The starting design is a nanobody set against a mostly helical face of ribonuclease VapC from Methylocystis.

Target: MFVDTSAIVAILCGEDDAAELAGRLASAERRFTSPVVRLEACMVLALKLDITPAQANALFEDFLDEAHVSITPINDKIGVLAVACFESYGKGRHPARLNLGDCLSYACAKAYRSALLFKEDDFSQTDVETTSARARNDPQS

Starting design: DVQLQASGGGSVQAGGSLRLSCVASQNLSTVLLWGWYRQVPGSQRERVALIGKSITNYAGSVEGRFTISRDNAKNSIYLQMNNLKPEDSAVYYCRAQYYGDYWGQGTQVTVSS

The predicted pose of the binder on its target:
């Protein structure tokens, strides 16, 4: 399971669905995320919690250790997959409106044939395997 | 089903000290972020202090006067409040965040001039 920024922020900031997202994360056999998610999460955590980015990164590290989430590097193969993702689902090209970070999270999940854990609805309009509660509304198969 | 119980509030004169305690009903040694918040009637709750495994953070209005601490063995956090001011009068709430969001019922702090 690849863990996207929106899920991590929801868990750490105690958003309405934090317990559900944390439960889905804990039930996964393998959990990983990316260096881009680290930066995005720390930027959002610093703002939401009114802490420094360095403090946000320390909290992010505590989360990785407690939830047993590994960091997987982004290689050029993932970059190629991210370009293909942007062509198919990108902002200005598709209703999903995936941005830079979204395309990289999608590409990481695809490269490792993994489900994606997220809170935002944008990924629900893609072909990525999902465990999000918000994406459980009977989607067309 | 986690319950947080805050205690240690009371009345003190300005310049005085109080120590707040918050104890969890279950072992929360894996809690990533504890906090103290306070609320004056008619206002929103404001953050006072945060403590994680690797961070501490304070609101500017209390920095240098308040100290948050954590005792995992007792499933407890503390707020040492020194040099109290009338502006510190509020209901103080503890919060625990990790795989959920849990709040204590609050403890009243009253600082008289």
């Amino acid at each position: 399971m690849f863990v996207d920024t929106s899920a991590i922020v929801a868990i750490l900031c105690g958003e309405d669905d934090a317990a559900e997202l944390a439960g889905r994360l804990a039930s996964a056999e393998r959990r990983f995320t990316s260096p881009v998610v680290r930066l995005e999460a720390c930027m959002v955590l610093a703002l939401k919690l009114d802490i420094t980015p360095a403090q946000a990164n320390a909290l992010f590290e505590d989360f990785l250790d407690e939830a047993h989430v590994s960091i997987t590097p982004i290689n050029d193969k993932i970059g190629v997959l991210a370009v293909a993702c942007f062509e198919s689902y990108g902002k200005g090209r598709h209703p999903a409106r995936l941005n830079l970070g979204d395309c990289l999270s999608y590409a990481c999940a695809k490269a490792y044939r993994s489900a994606l854990l997220f809170k935002e609805d944008d990924f629900s309009q893609t072909d990525v395997e999902t465990t999000s509660a918000r994406a459980r509304n009977d989607p067309q198969s | 089903d986690v319950q947080l119980q805050a205690s240690g509030g009371g009345s003190v004169q300005a310049g005085g000290s109080l120590r707040l305690s918050c104890v969890a009903s279950q072992n929360l040694s894996t809690v990533l972020l504890w906090g103290w918040y306070r609320q004056v009637p008619g206002s929103q709750r404001e953050r006072v202090a945060l403590i994680g495994k690797s961070i501490t953070n304070y609101a500017g209005s209390v920095e240098g006067r308040f100290t948050i601490s954590r005792d995992n063995a007792k499933n407890s956090i503390y707020l040492q409040m020194n040099n109290l001011k009338p502006e510190d009068s509020a209901v103080y709430y503890c919060r625990a965040q990790y795989y959920g969001d849990y709040w204590g019922q609050g403890t009243q702090v009253t600082v008289s001039s």

Numbering is sequential along each chain, not by an antibody scheme. In CDR1, L32 rests on target L12, D62, F63 and E66, and L33 on target L49 and L59. CDR2 hydrogen-bonds to target Q55 and D62, CDR3 reaches target C13 and G14, and framework R47 pairs with target D50. All structures and binding outcomes here are computed, not measured. Each round mutates the incumbent, the best design so far.

Binder N57 touches target I51 and hydrogen-bonds to target Q55, while D101 lies against target G14. Is N57→Y with D101→T expected to increase affinity?

Result: No, a decrease is expected. Y57 meets target D50 and I51 but drops the hydrogen bond, T101 only grazes the target, and binder R47 loses its salt bridge. These polar losses may outweigh the added packing.

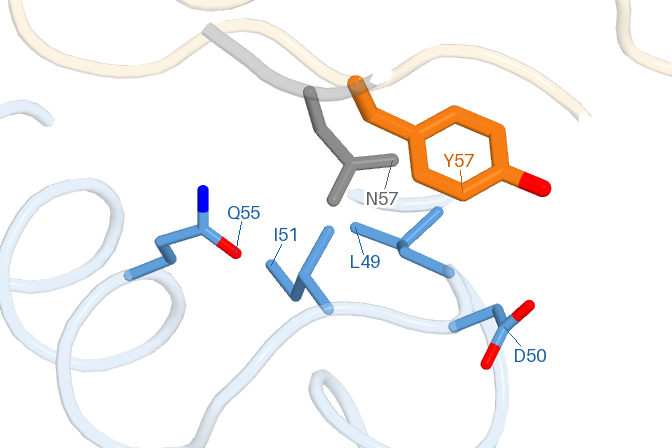
N57→Y near target D50, I51 and Q55, with the old side chain gray, the new one orange and target residues blue. In every panel, a dashed line is a polar contact in that particular model; a bond that most other predictions lack is treated as absent in the text.

Binder L33 contacts target L49 and L59, and L50 brushes target L49 and I51. Might L33→V with L50→A bind more poorly?

Result: Yes, much poorer binding is expected. No reliable pose emerges, though shortening both leucines plausibly leaves a hydrophobic patch uncovered.

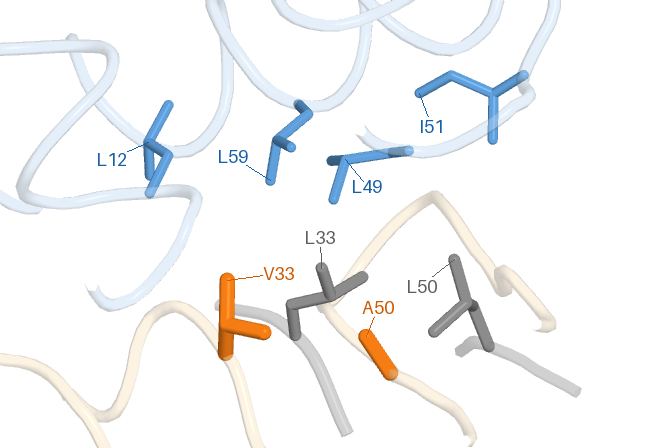
L33→V and L50→A beside target L12, L49, I51 and L59.

Binder T30 skims target E66. With T30→I added to N57→Y and D101→T, does the variant bind more tightly than the incumbent?

Result: No, less tightly, by prediction. I30 settles against target E66, but the hydrogen bond from binder position 57 and the R47 salt bridge are again missing.

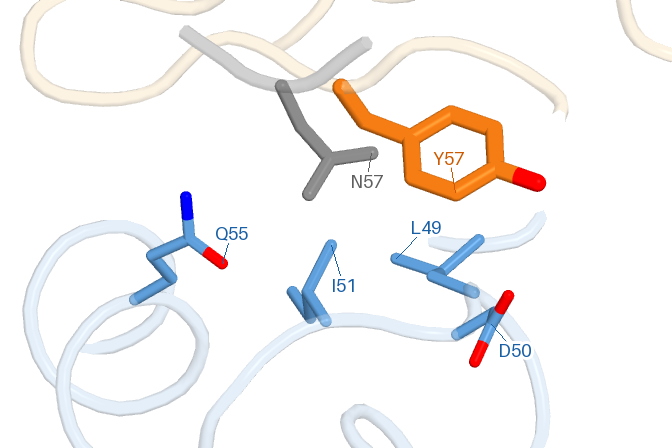
N57→Y among target L49, D50, I51 and Q55.

Binder K53 forms a salt bridge with target E66, and Q97 hydrogen-bonds to the backbone of target L12 and C13. Would K53→R with Q97→L be a gain or a loss?

Result: A predicted gain, and both mutations enter the incumbent. R53 lies along target D62 and pairs with target D65, while L97 rests on target C13. Arginine's reach may suit the acidic helix, and leucine the nonpolar cysteine, but the credit cannot be divided.

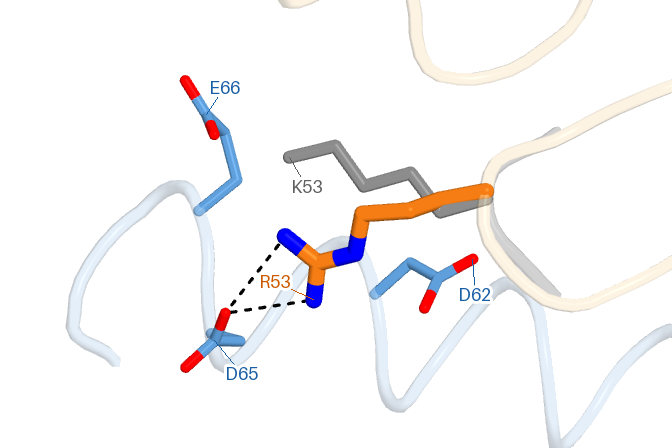
K53→R with target D62, D65 and E66.

Binder L32 now touches target D62, F63 and E66, and N57 target I51 and Q55. At a best estimate, does L32→R with N57→D strengthen, weaken or preserve binding?

Result: It weakens binding, by this estimate. R32 gains a salt bridge to target E66 but leaves target F63, and binder T56 loses its backbone bond to target Q55. The charge pair apparently cannot repay these losses.

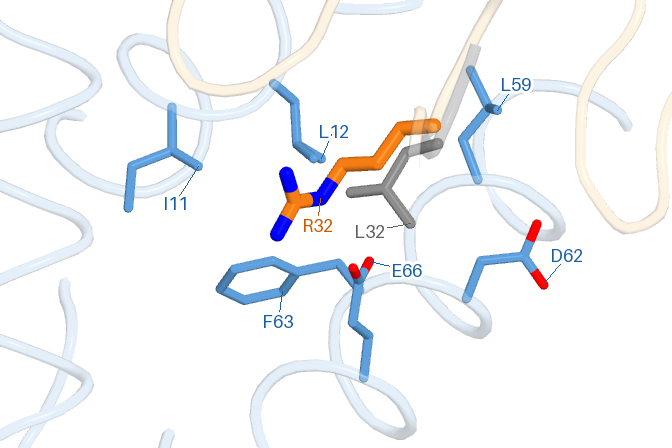
L32→R amid target L12, D62, F63 and E66.

Binder S54 and T56 hydrogen-bond to target D62 and Q55 respectively, and L97 touches target C13. If we swap in S54→T, T56→S and L97→V, does the binder hold on any differently?

Result: Yes, its modelled hold loosens. V97 still reaches target C13, but position 54 loses its backbone bond and binder L33 leaves target L59, suggesting a shift in seating.

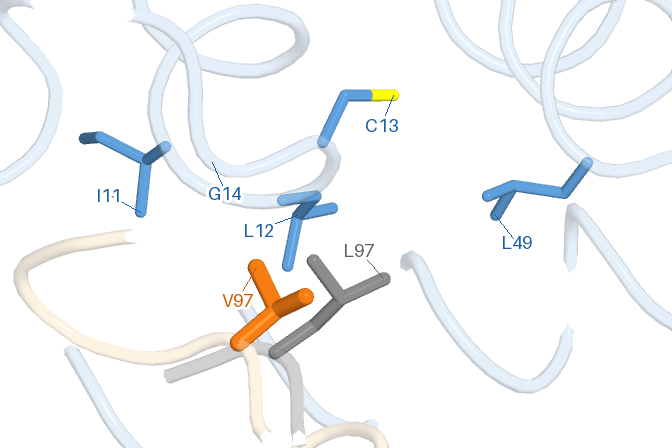
L97→V near target L12, C13 and G14.

Binder R53 pairs with target D65, S54 bonds to target D62, and Y99 contacts target I11, A19 and A22. Are R53→S, S54→A and Y99→F expected to raise affinity?

Result: No, a large decrease is expected. S53 bonds to target D62, but A54 does not, and F99 moves to target E66 and A67. The salt bridge and the hydrogen bonds to target Q55 vanish, so CDR2 has probably lost its footing.

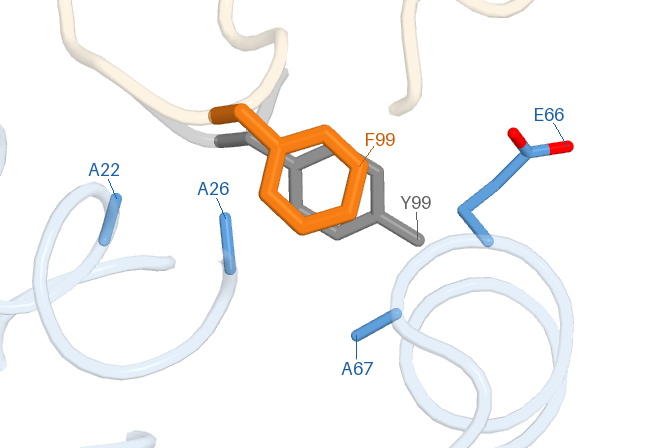
Y99→F with target A22, A26, E66 and A67, the old binder laid onto the new pose.

Binder I55 lies on target Q55 and A58, with S54 and Y99 placed as before. Might S54→H, I55→L and Y99→A make binding poorer?

Result: No, it is predicted to improve, and all three join the incumbent. H54 keeps a hydrogen bond to target D62, L55 reaches target L59, and A99 bonds backbone to backbone with target I11. Binder Y98 now packs against target I11, L12 and E66, perhaps freed by its smaller neighbour, while R53 trades target D65 for E66. No single mutation can claim the gain.

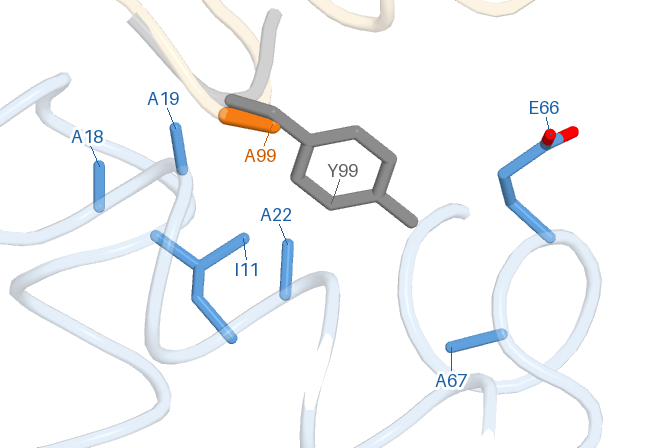
Y99→A beside target I11, A18, A19 and A22.

Binder L50 lightly touches target L49 and I51, and D101 rests on target G14. Does L50→I with D101→Q bind more tightly than the incumbent?

Result: No, less tightly in the model. I50 gains packing on target I51 while Q101 draws back from target G14. These small changes do not clearly explain the loss.

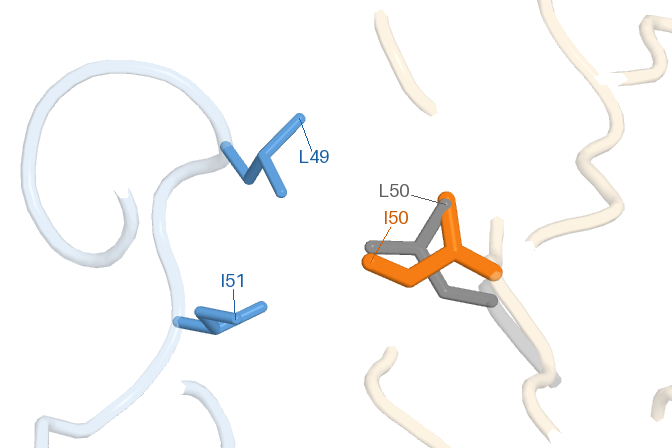
L50→I next to target L49 and I51.

Binder T30, L32 and R53 all meet target E66, with L32 also against target F63. Would T30→V, L32→E and R53→H be a gain or a loss?

Result: A large predicted loss. E32 puts negative charge beside target D62 and E66, H53 makes no salt bridge, and V30 scarcely makes contact. Repulsion is a likely contributor.

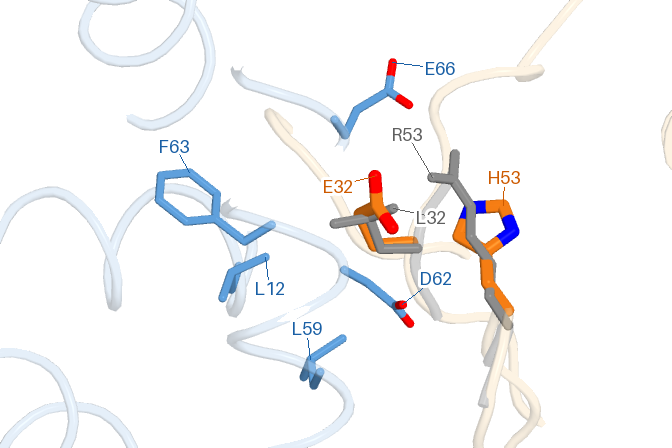
L32→E and R53→H facing target L12, D62, F63 and E66.

Binder T30 touches target E66, L97 target C13, and Y98 target I11, L12, F63 and E66. Would you estimate that T30→S, L97→K and Y98→F strengthen, weaken or preserve binding?

Result: They weaken it greatly, by this estimate. Most contacts persist, but F98 leaves target L12 and binder L55 leaves target L59. Lysine may also pay for shedding water in a nonpolar spot.

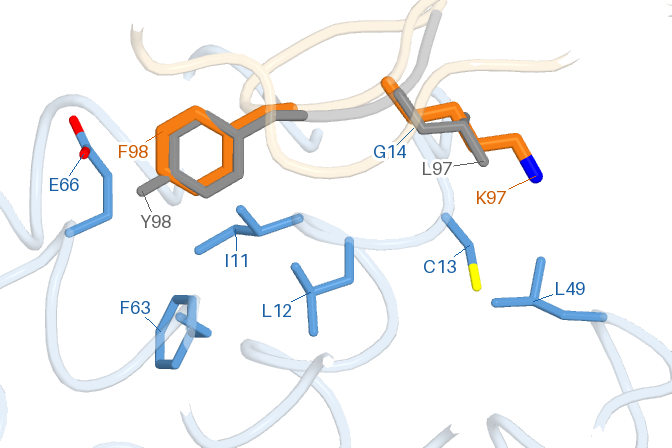
Y98→F and L97→K with target I11, L12, C13, F63 and E66.

Binder L33 covers target L49 and L59, N57 bonds to target Q55, and A99 to target I11. If we swap in L33→N, N57→D and A99→L, does the hold change?

Result: Yes, the predicted hold is far weaker. There is no trustworthy pose to inspect, but a polar asparagine facing leucines is one suspect.

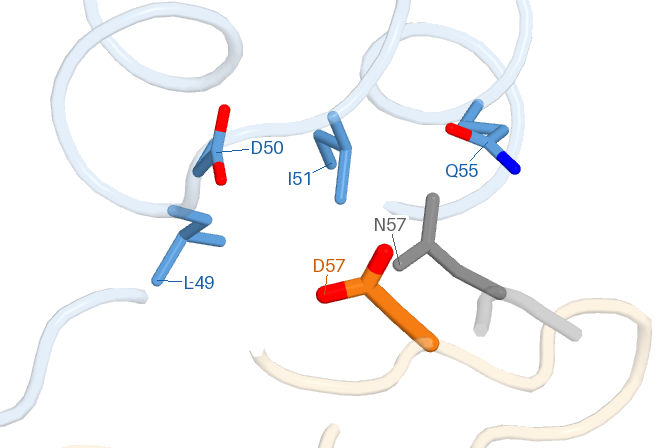
N57→D near target L49, D50, I51 and Q55.

Binder R53 pairs with target E66, and G100 skims target I11, G14 and A18. Is R53→K with G100→D expected to increase affinity?

Result: No, a decrease is expected. K53 keeps the salt bridge, D100 hardly touches the target, and binder A99 adds a backbone bond to target A19. The contacts leave this loss unexplained.

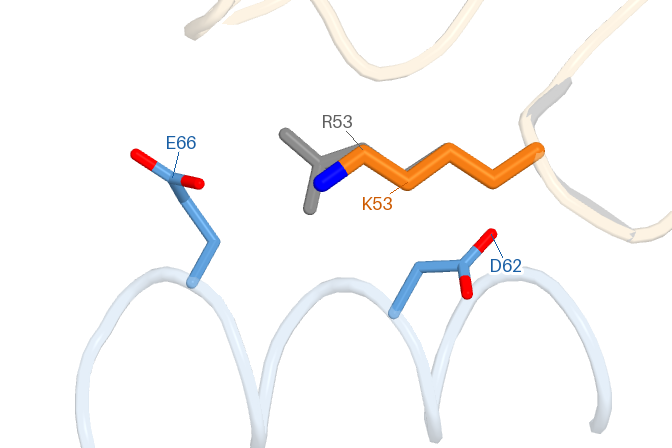
R53→K beside target D62 and E66.

Binder L55 rests on target L59, and A99 bonds to the backbone of target I11. Might L55→H with A99→F bind more poorly?

Result: Yes, far poorer binding is expected. The pose is uncertain, so lost hydrophobic packing and crowding by phenylalanine are only guesses.

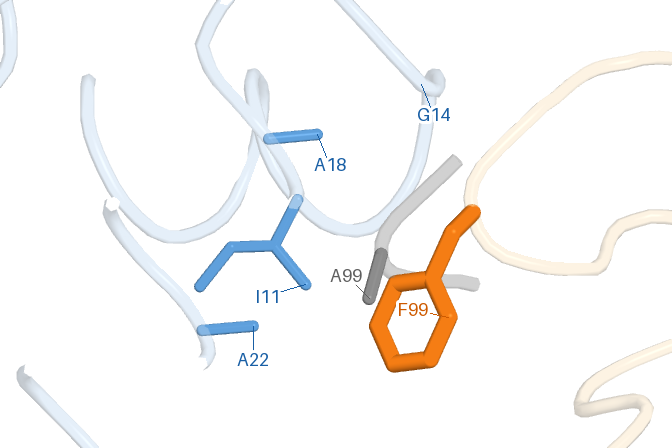
A99→F among target I11, G14, A18 and A22.

Binder R53 pairs with target E66, Y98 spans target I11, L12, F63 and E66, and D101 meets target G14. Do R53→K, Y98→V and D101→T give tighter binding than the incumbent?

Result: No, the computed binding is much looser. K53 keeps its salt bridge, but V98 merely grazes target I11, T101 makes little contact, and binder L33, L55 and A99 all lose contacts. Removing the ring may unseat the wider interface.

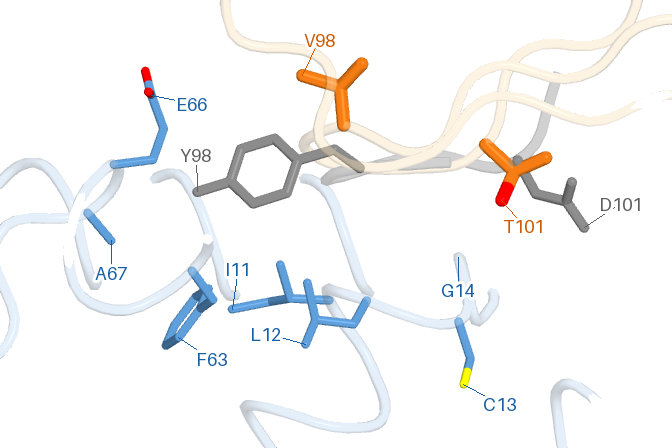
Y98→V and D101→T with target I11, L12, G14, F63 and E66.

Binder T56 bonds through its backbone to target Q55, while R95 brushes target C13 and G100 target I11, G14 and A18. Would T56→A, R95→I and G100→I be a gain or a loss?

Result: A large predicted loss, with no dependable pose. CDR3 may have changed shape, but no contacts are available to settle the cause.

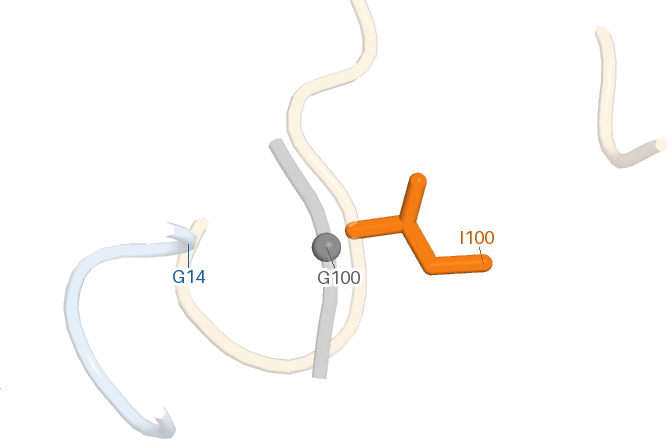
G100→I near target G14, the variant laid onto the earlier design's pose.

Binder A99 bonds to the backbone of target I11, and G100 makes only glancing contact nearby. What is your estimate for A99→T with G100→K: is binding strengthened, weakened or preserved?

Result: Roughly preserved, by this estimate, so the incumbent stays. T99 keeps the backbone bond, adds one to target A19 and touches target A22. K100 hardly engages, which may be why it is tolerated.

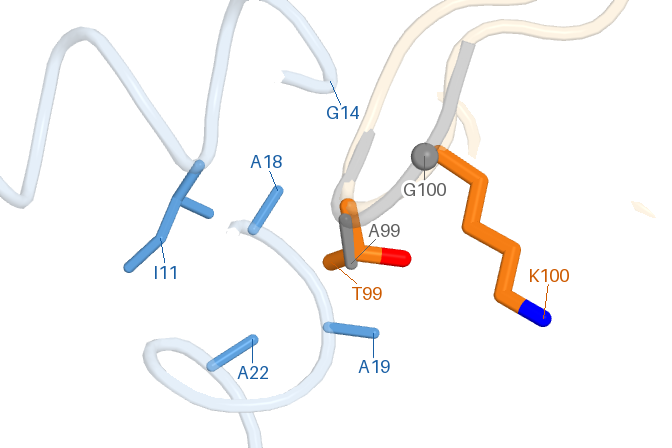
A99→T and G100→K beside target I11, G14, A19 and A22.

The best design carries K53→R, S54→H, I55→L, Q97→L and Y99→A. It is predicted to bind far better than the start, with a confidently modelled interface.

Final design: DVQLQASGGGSVQAGGSLRLSCVASQNLSTVLLWGWYRQVPGSQRERVALIGRHLTNYAGSVEGRFTISRDNAKNSIYLQMNNLKPEDSAVYYCRALYAGDYWGQGTQVTVSS

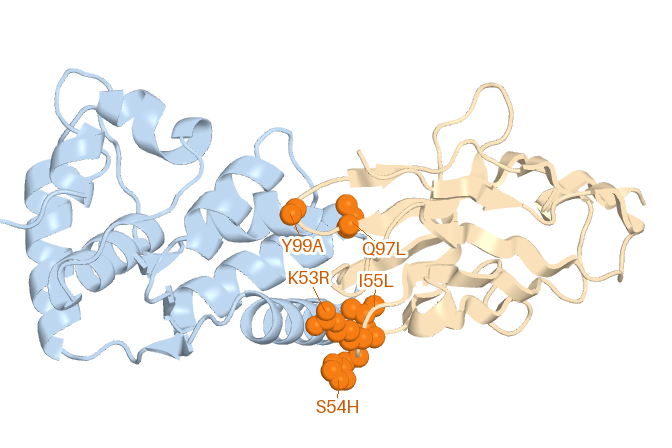
The whole final complex, target pale blue and binder pale orange, with side chains that differ from the start as orange spheres.

What, then, does this target want? The predictions favor hydrophobic cover: binder L32 on target F63, L33 on target L49 and L59, L55 on target L59, L97 on target C13, and the Y98 ring across target I11, L12 and F63. Around these they favor positive or hydrogen-bonding partners: binder R53 and H54 at target E66 and D62, R47 at target D50, and N57 and the T56 backbone at target Q55. Alanine or threonine suits binder position 99.

Mutations came in groups, so these preferences are inferences. The predictions argue against charge at binder position 32, especially an acid beside target D62 and E66, and against shorter or polar residues at binder position 33, tyrosine or aspartate at 57, loss of the ring at 98 and bulk at 99.